# Reading an interface through its mutants: a minibinder for a DUF6980 protein

The target was a DUF6980 domain-containing protein from the Bacteroidota/Chlorobiota group, and the sequence used may be just one domain of it.

Target sequence: MDFDRFKKLHDKYSASDWNNLEMSDFSEYTEAMQENKEFHDWAVKSNLEAAGFDYSNYCCITMANHIFLSYDDNGEIDHGNHDVIMHKWEDGTYGIPVQDGGGSVVKIKFCPWCGSNLKTDE

The binder was a helical miniprotein of 87 residues.

Starting design: GLSEEEREELADEAVSFFSDIYRLYRKRFISRRKARRKMRLAVRRFAGDEDEEFVERAFELIDAALADDERFEAFLEFISDYLLSRQ

Predicted starting complex, target first:
Amino acid sequence: MDFDRFKKLHDKYSASDWNNLEMSDFSEYTEAMQENKEFHDWAVKSNLEAAGFDYSNYCCITMANHIFLSYDDNGEIDHGNHDVIMHKWEDGTYGIPVQDGGGSVVKIKFCPWCGSNLKTDE
Amino acid sequence: GLSEEEREELADEAVSFFSDIYRLYRKRFISRRKARRKMRLAVRRFAGDEDEEFVERAFELIDAALADDERFEAFLEFISDYLLSRQ
Repeated sequence: MDFDRFKKLHDKYSASDWNNLEMSDFSEYTEAMQENKEFHDWAVKSNLEAAGFDYSNYCCITMANHIFLSYDDNGEIDHGNHDVIMHKWEDGTYGIPVQDGGGSVVKIKFCPWCGSNLKTDE
Repeated sequence: GLSEEEREELADEAVSFFSDIYRLYRKRFISRRKARRKMRLAVRRFAGDEDEEFVERAFELIDAALADDERFEAFLEFISDYLLSRQ
């Protein structure tokens, strides 16, 4: 699948009217997103831009996406959301929540996706 | 009315659609809120005309379906059973 076709499918499946969707097109789109990092990253960027989320402040688009997914509609951390696997505090530290009900986190210094140093600890 | 073959084709198509949405969600491509919305759209796509009873029942199951693989498979069985018996 070329990139122009992928972008068209992404726009189509971002729409709210699914009555005329072809199943083969949707399967091609989902496979392309999983198999091609450039297509995946573009689609995530598109979703974040549509949400008004500024991903330029993050080491990579994967980190930006997980931080975006950690917020509720009011911009606050959704503590009841079992899908949250990354949290960023106001002091700029990052942590992986432990889903034990006690609010435990594992602090990290390097991005698990791109390897970038997240901050110089003090 | 739908033929038995048409119902089987709809059931296969629906299983593929819902499974792809769930895969996007489990891979963190889309949020839980977006996954819910896409699943609700898919339910409407496969519901019979004016079958609001099915739609309401399916909508009640979506949050559980997104919780884990076992609940999701139960949801797929519910959808498939409906489509295979749809008039």

The target's site combined helices and loops. It included a loop bearing W18, L21 and M23, a helical stretch from F26 to Q34, and a region around H66 and D83. The binder faced it mainly with its first two helices and the loop between them.

Each mutant was made from the incumbent, the best design up to that point, and compared with it. All structures and changes in binding described here were computed, and none was measured. Edits always refer to binder residues.

## 1. Y25H+R71E

Binder Y25, in helix 1, lay against target D83 and hydrogen-bonded to it, while R71, in helix 4, had no lasting contact with the target. The predicted grip of the Y25H+R71E mutant tightened, and it became the incumbent.

H25 still lay against D83, without the hydrogen bond, and E71 stayed clear of the target. These contacts do not explain the gain, and this comparison could not assign it to either edit.

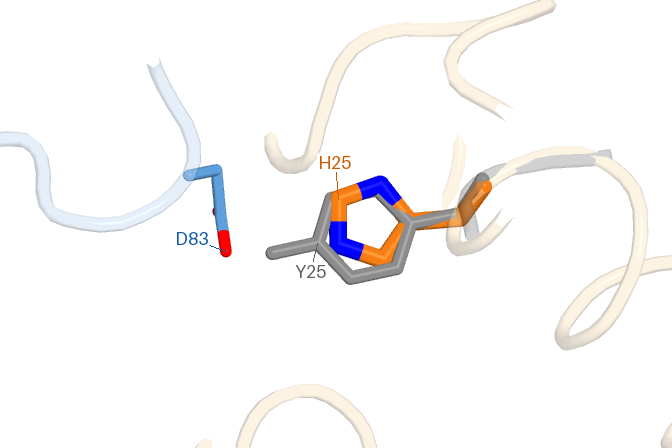
Y25H beside target D83, with the old side chain gray, the new one orange and the target blue, as in every close-up. Throughout, dashed lines are the polar contacts of just the one model drawn; the discussion ignores those that don't recur across predictions.

## 2. D20Y+K38P

Binder D20, in helix 1, touched target F26 and T30 and hydrogen-bonded to S27. Binder K38, in helix 2, lay on target W18 and bonded to the backbone of Y13. Together, D20Y+K38P tended to worsen predicted binding severely.

The mutant could not be placed reliably on the target. Proline disrupts helices, and tyrosine is much bulkier than aspartate, so either edit could have been responsible.

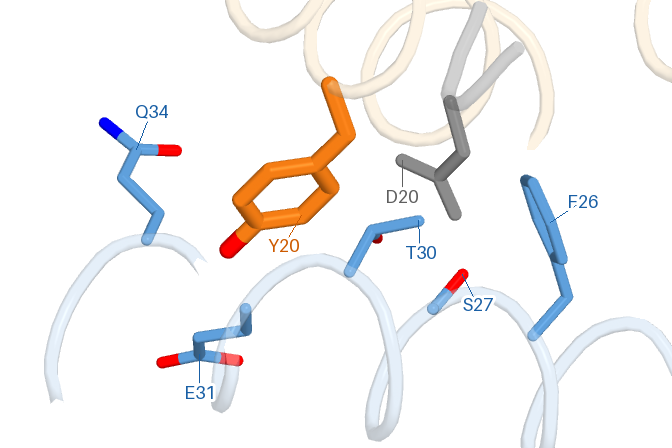
D20Y with target F26, S27, T30, E31 and Q34.

## 3. F17A

Binder F17, in helix 1, nestled against target W18, M23 and F26. The thing to know about F17A is that it greatly weakened the modelled interaction.

No trustworthy bound structure emerged. Alanine keeps only a methyl group, so the edit probably left a hollow where the ring had met this hydrophobic cluster.

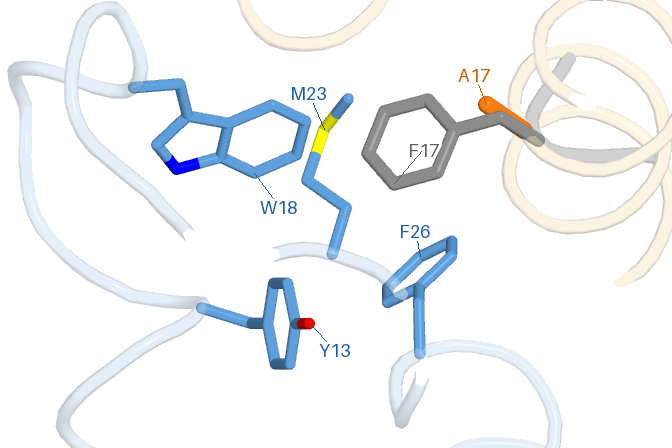
F17A, laid onto the incumbent's pose, with target Y13, W18, M23 and F26.

## 4. R45S

Binder R45, in helix 2, hydrogen-bonded to the backbone of target L21 and rested on M23. When binding was computed for R45S, the result was a large loss relative to the incumbent.

The binder's position became uncertain. Arginine offers a long stem for packing and a tip that donates hydrogen bonds, and serine was probably too short to reach the target loop in either way.

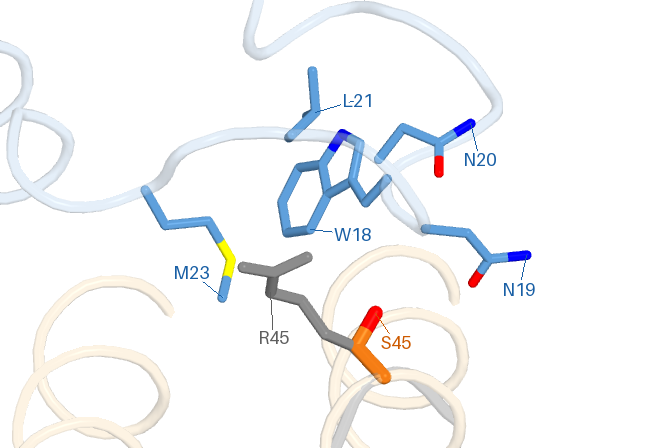
R45S, laid onto the incumbent's pose, with target W18, N19, N20, L21 and M23.

## 5. K38M

Binder K38 lay on target W18, with its amine bonded to the backbone of Y13. Grafting K38M onto the incumbent greatly improved its predicted grip, and the edit was carried forward.

M38 gave up the hydrogen bond but touched both W18 and F26. Elsewhere, binder R28 gained contact with target L69, and binder K34 met and hydrogen-bonded to target N47. Methionine is about as long as lysine but uncharged, so it probably suited these aromatic rings without the cost of partly burying a charge.

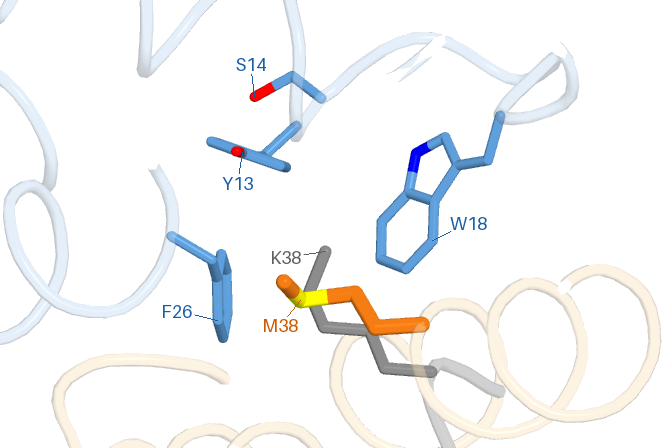
K38M with target Y13, S14, W18 and F26.

## 6. F17Y+K34E

Binder F17 sat against target W18, M23 and F26, and binder K34, in helix 2, hydrogen-bonded to target S14 and N47. The computed grip of the F17Y+K34E mutant loosened sharply.

No dependable arrangement of the complex was found. Tyrosine may have pushed a hydroxyl into a hydrophobic cluster, while glutamate could not donate the hydrogen bonds that lysine had. The two effects could not be separated.

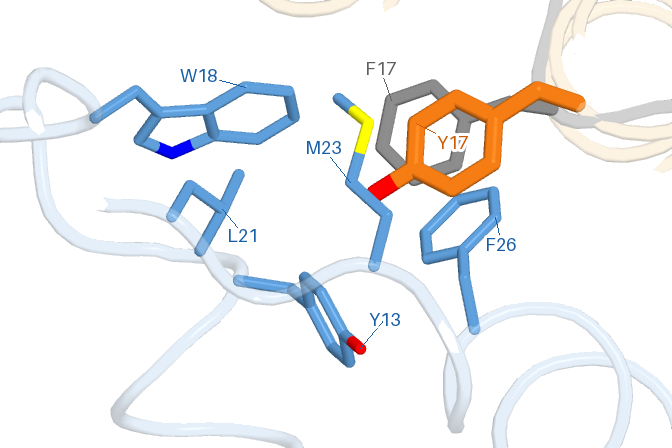
F17Y with target Y13, W18, L21, M23 and F26.

## 7. R28I+M38A

Binder R28, in the loop after helix 1, touched target H66, L69 and D83. Its backbone bonded to N65, and it also bonded to the backbone of D83. Binder M38 covered target W18 and F26. The R28I+M38A pair tended to worsen predicted binding by a wide margin.

How this mutant would sit on the target was unclear. Isoleucine lacks arginine's reach and polar tip, and alanine lacks methionine's bulk, so two separate parts of the interface may have suffered.

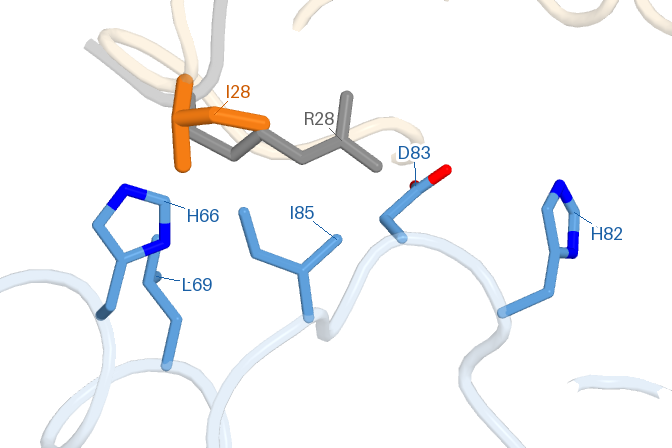
R28I with target H66, L69, H82, D83 and I85.

## 8. R32I

Binder R32, in helix 2, formed a salt bridge with target D83. In the prediction, R32I weakened the interaction considerably.

I32 made no persistent contact, and a new hydrogen bond from binder K27 to target Q34 did not compensate. The likely cause was the removal of a positive charge near the D83 carboxylate, which a hydrocarbon side chain cannot replace.

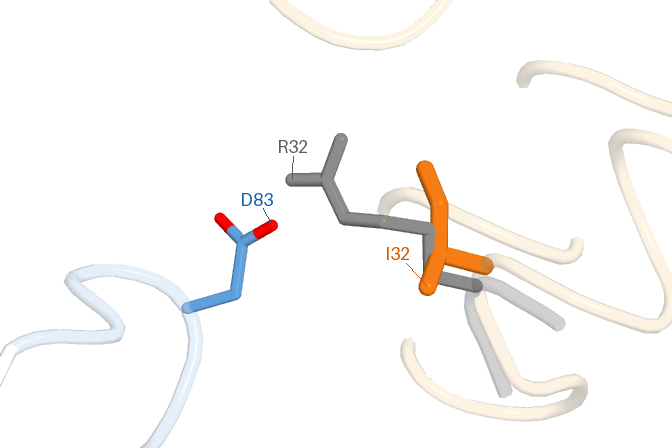
R32I with target D83.

## 9. R23Q+F46K

Binder R23, in helix 1, leaned on target Q34, and binder F46, in helix 2, leaned on target M23. Binding was computed for R23Q+F46K, and it fell far below that of the incumbent.

Q23 lost touch with the target, and K46 only grazed M23. Binder K27 gained a bond to target Q34, but helix 2 lost contacts with target S14, W18 and N47. This suggests that the helix had shifted, though neither edit could be singled out.

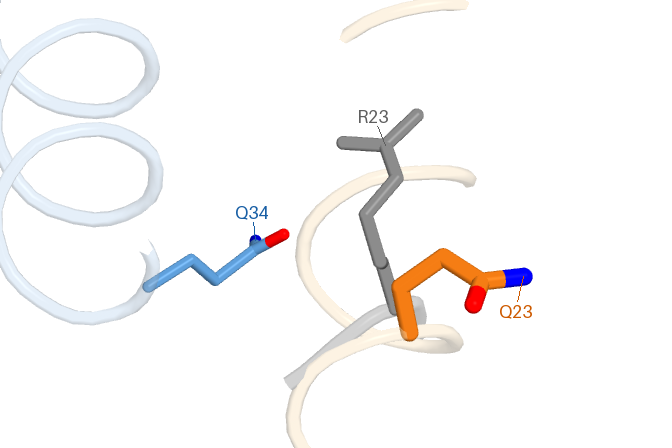
R23Q with target Q34.

## 10. L41K

Binder L41, in helix 2, rested on target S16 and W18. Grafting L41K onto the incumbent improved its predicted grip, and this mutant took over as incumbent.

K41 lay along target D17 and W18 and hydrogen-bonded to the backbone of A15. Binder D20 regained its bond to target S27, while binder R37 lost its bonds to the backbone of target S14 and A15. Lysine probably fitted because its stem preserved packing on W18 while its amine reached a polar loop containing an acidic residue.

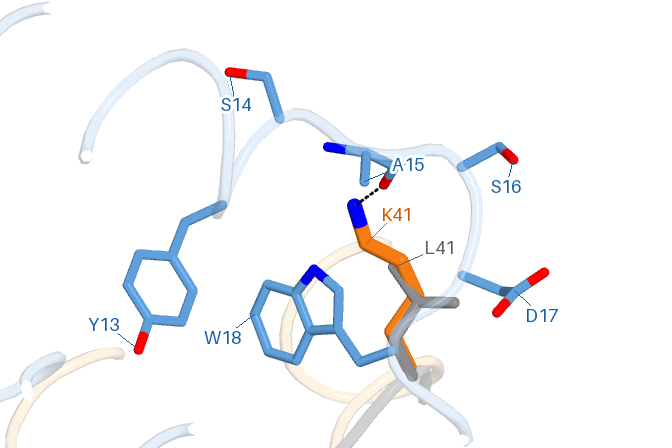
L41K with target Y13 through W18.

## 11. F18L+R86L

Neither binder F18, in helix 1, nor R86, near the C terminus, made regular contact with the target. The modelled grip of the F18L+R86L mutant loosened.

Both leucines also stayed off the target. Binder F46 picked up target M23, but binder D20, K41 and R45 lost contacts with target S27, D17 and W18, respectively. The effect was presumably indirect, and the contacts do not reveal its origin.

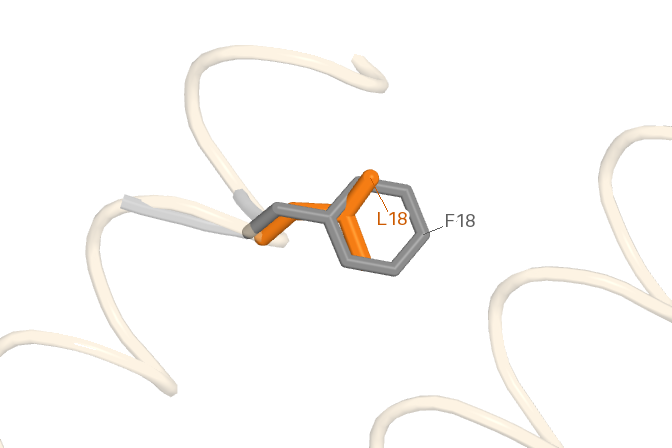
F18L, with no target residue near enough to draw.

## 12. K41G

Binder K41 bonded to the backbone of target A15 and lay along D17 and W18. K41G tended to worsen computed binding substantially.

G41 scarcely reached W18, and binder A42 and R45 also lost contact with that ring. Contacts gained elsewhere, including a salt bridge from binder R32 to target D83, did not make up for this. Leucine and lysine had both covered W18, whereas glycine probably left it exposed and may have made the helix less stable.

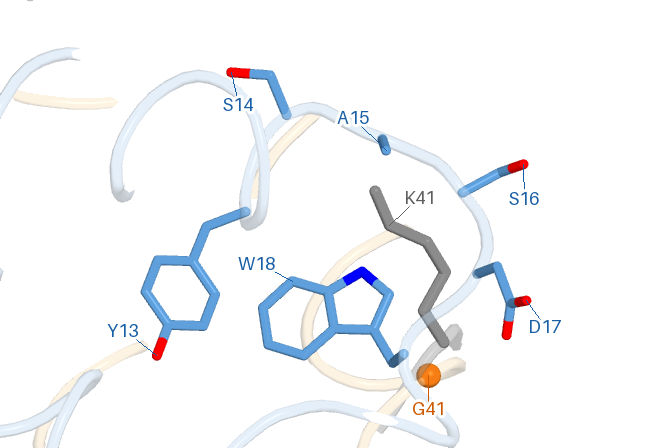
K41G with target Y13 through W18.

## 13. S16M+H25Y

Binder S16, in helix 1, had no stable target contact in the incumbent, and H25 only brushed target D83. The thing to know about S16M+H25Y is that it strongly weakened the predicted interaction.

M16 just reached target S27, and Y25 recovered the hydrogen bond to D83. The contacts leave the loss unexplained, but they show that an added hydrogen bond need not mean a better design.

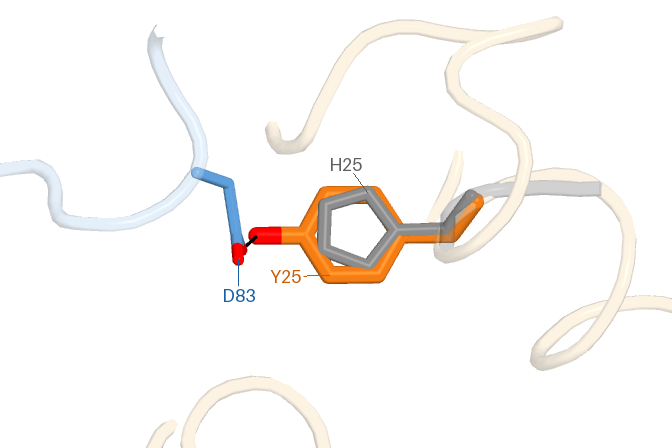
H25Y with target D83.

## 14. F17A

Binder F17 still sat against target W18, M23 and F26, in an incumbent that now included M38 and K41. For F17A in this background, the computed result was a large loss of binding.

This time the complex could be modelled, with A17 no longer touching W18 and making only slight contact with M23 and F26. Binder H25 gained a bond to target D83, and binder K41 moved from target D17 to S16. As with mutant 3, the missing ring was the likely cause, and the intervening improvements had not made it dispensable.

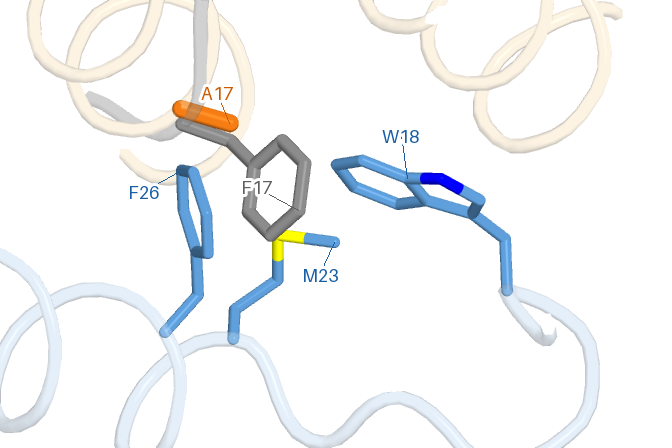
F17A with target W18, M23 and F26.

## 15. F78E

Binder F78, in helix 4, had no sustained contact with the target. Grafting F78E onto the incumbent loosened its predicted grip.

E78 did not engage the target either. Other contacts rearranged, with binder L24 leaving target M33 and binder R45 losing its bond to the backbone of target W18. Replacing an aromatic ring with a charge may have disturbed the binder's own packing, although the interface contacts cannot establish that.

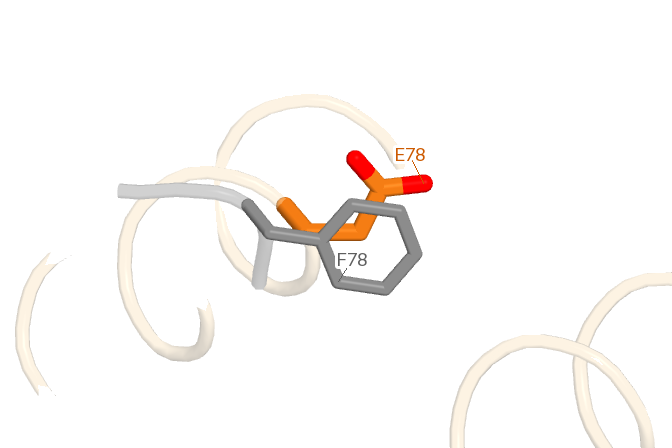
F78E, with no target residue near enough to draw.

## 16. H25Y

Binder H25 lay at the edge of contact with target D83. With H25Y alone, the predicted grip loosened.

Y25 merely skimmed D83, and binder R45 no longer rested on target W18. Histidine was therefore favored over tyrosine in this background, consistent with mutants 1 and 13, though the local contacts give no clear reason. The larger loss in mutant 13 suggests that S16M had added a cost of its own.

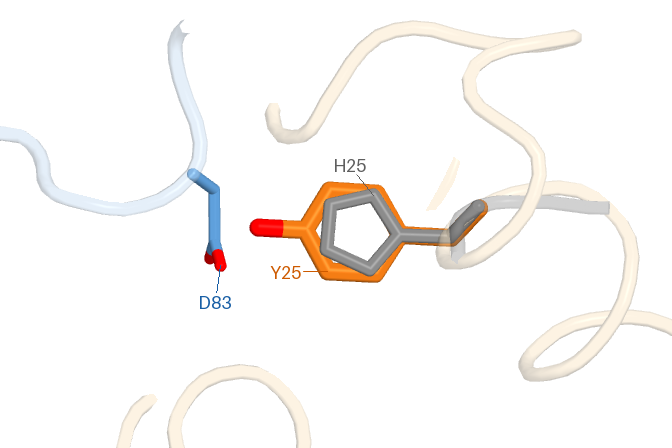
H25Y with target D83.

## 17. S16M+D49G

Binder S16 and D49, the latter in the loop after helix 2, both lacked consistent target contacts. The S16M+D49G combination tended to worsen modelled binding markedly.

M16 settled against target M23, while G49 made no contact. Binder K41 shifted from target D17 to S16, and binder R45 came off target W18. Both mutants containing S16M fared badly, which casts suspicion on methionine there, but it was never tested alone.

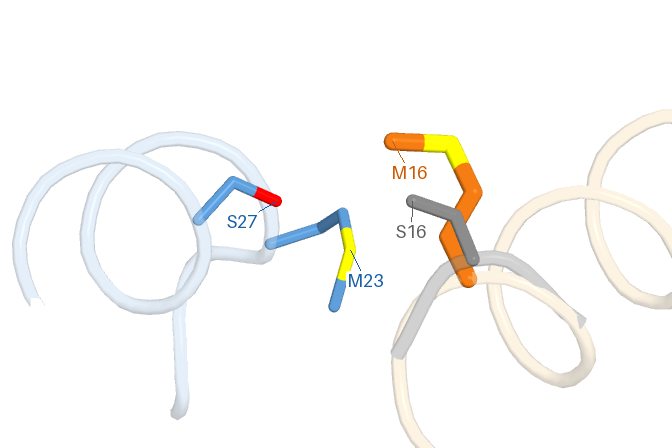
S16M with target M23 and S27.

## The best design and what the target wants

The best design was mutant 10, carrying Y25H+K38M+L41K+R71E. Its predicted binding was far better than that of the starting design, and its interface was modelled with confidence.

Final design: GLSEEEREELADEAVSFFSDIYRLHRKRFISRRKARRMMRKAVRRFAGDEDEEFVERAFELIDAALADDEEFEAFLEFISDYLLSRQ

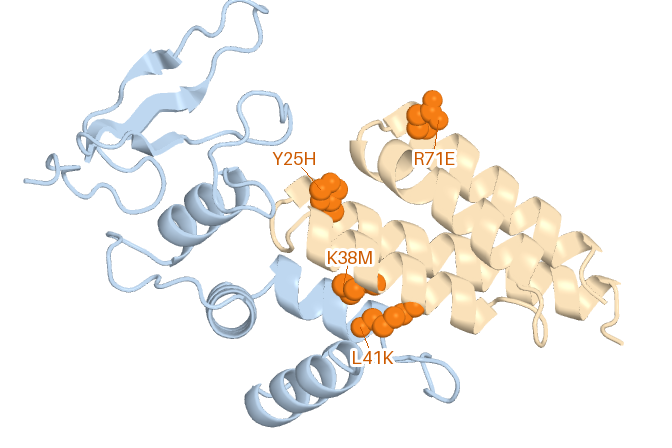
The whole final complex, with the target pale blue, the binder pale orange and the side chains that differ from the start as orange spheres.

The predictions favored hydrophobic cover for target W18, M23 and F26, supplied by phenylalanine at binder position 17 and methionine at 38. Along the adjoining target loop, they favored long side chains that both pack and donate hydrogen bonds to the backbone: lysine at binder position 41 and arginine at 45.

They also favored positive charge near target D83, as R32I suggested, although binder R26 supplied the salt bridge in the final model. Histidine was preferred to tyrosine at binder position 25. Binder D20, R28 and K34 made polar contacts that appear worth keeping, but they were changed only in paired edits. Binder I21, L24 and F29 added packing and went untested.

The predictions disfavored shrinking binder positions 17, 41 or 45 and, less certainly, placing methionine at 16 or proline within helix 2. They also argued for caution with residues that do not touch the target, such as binder F78.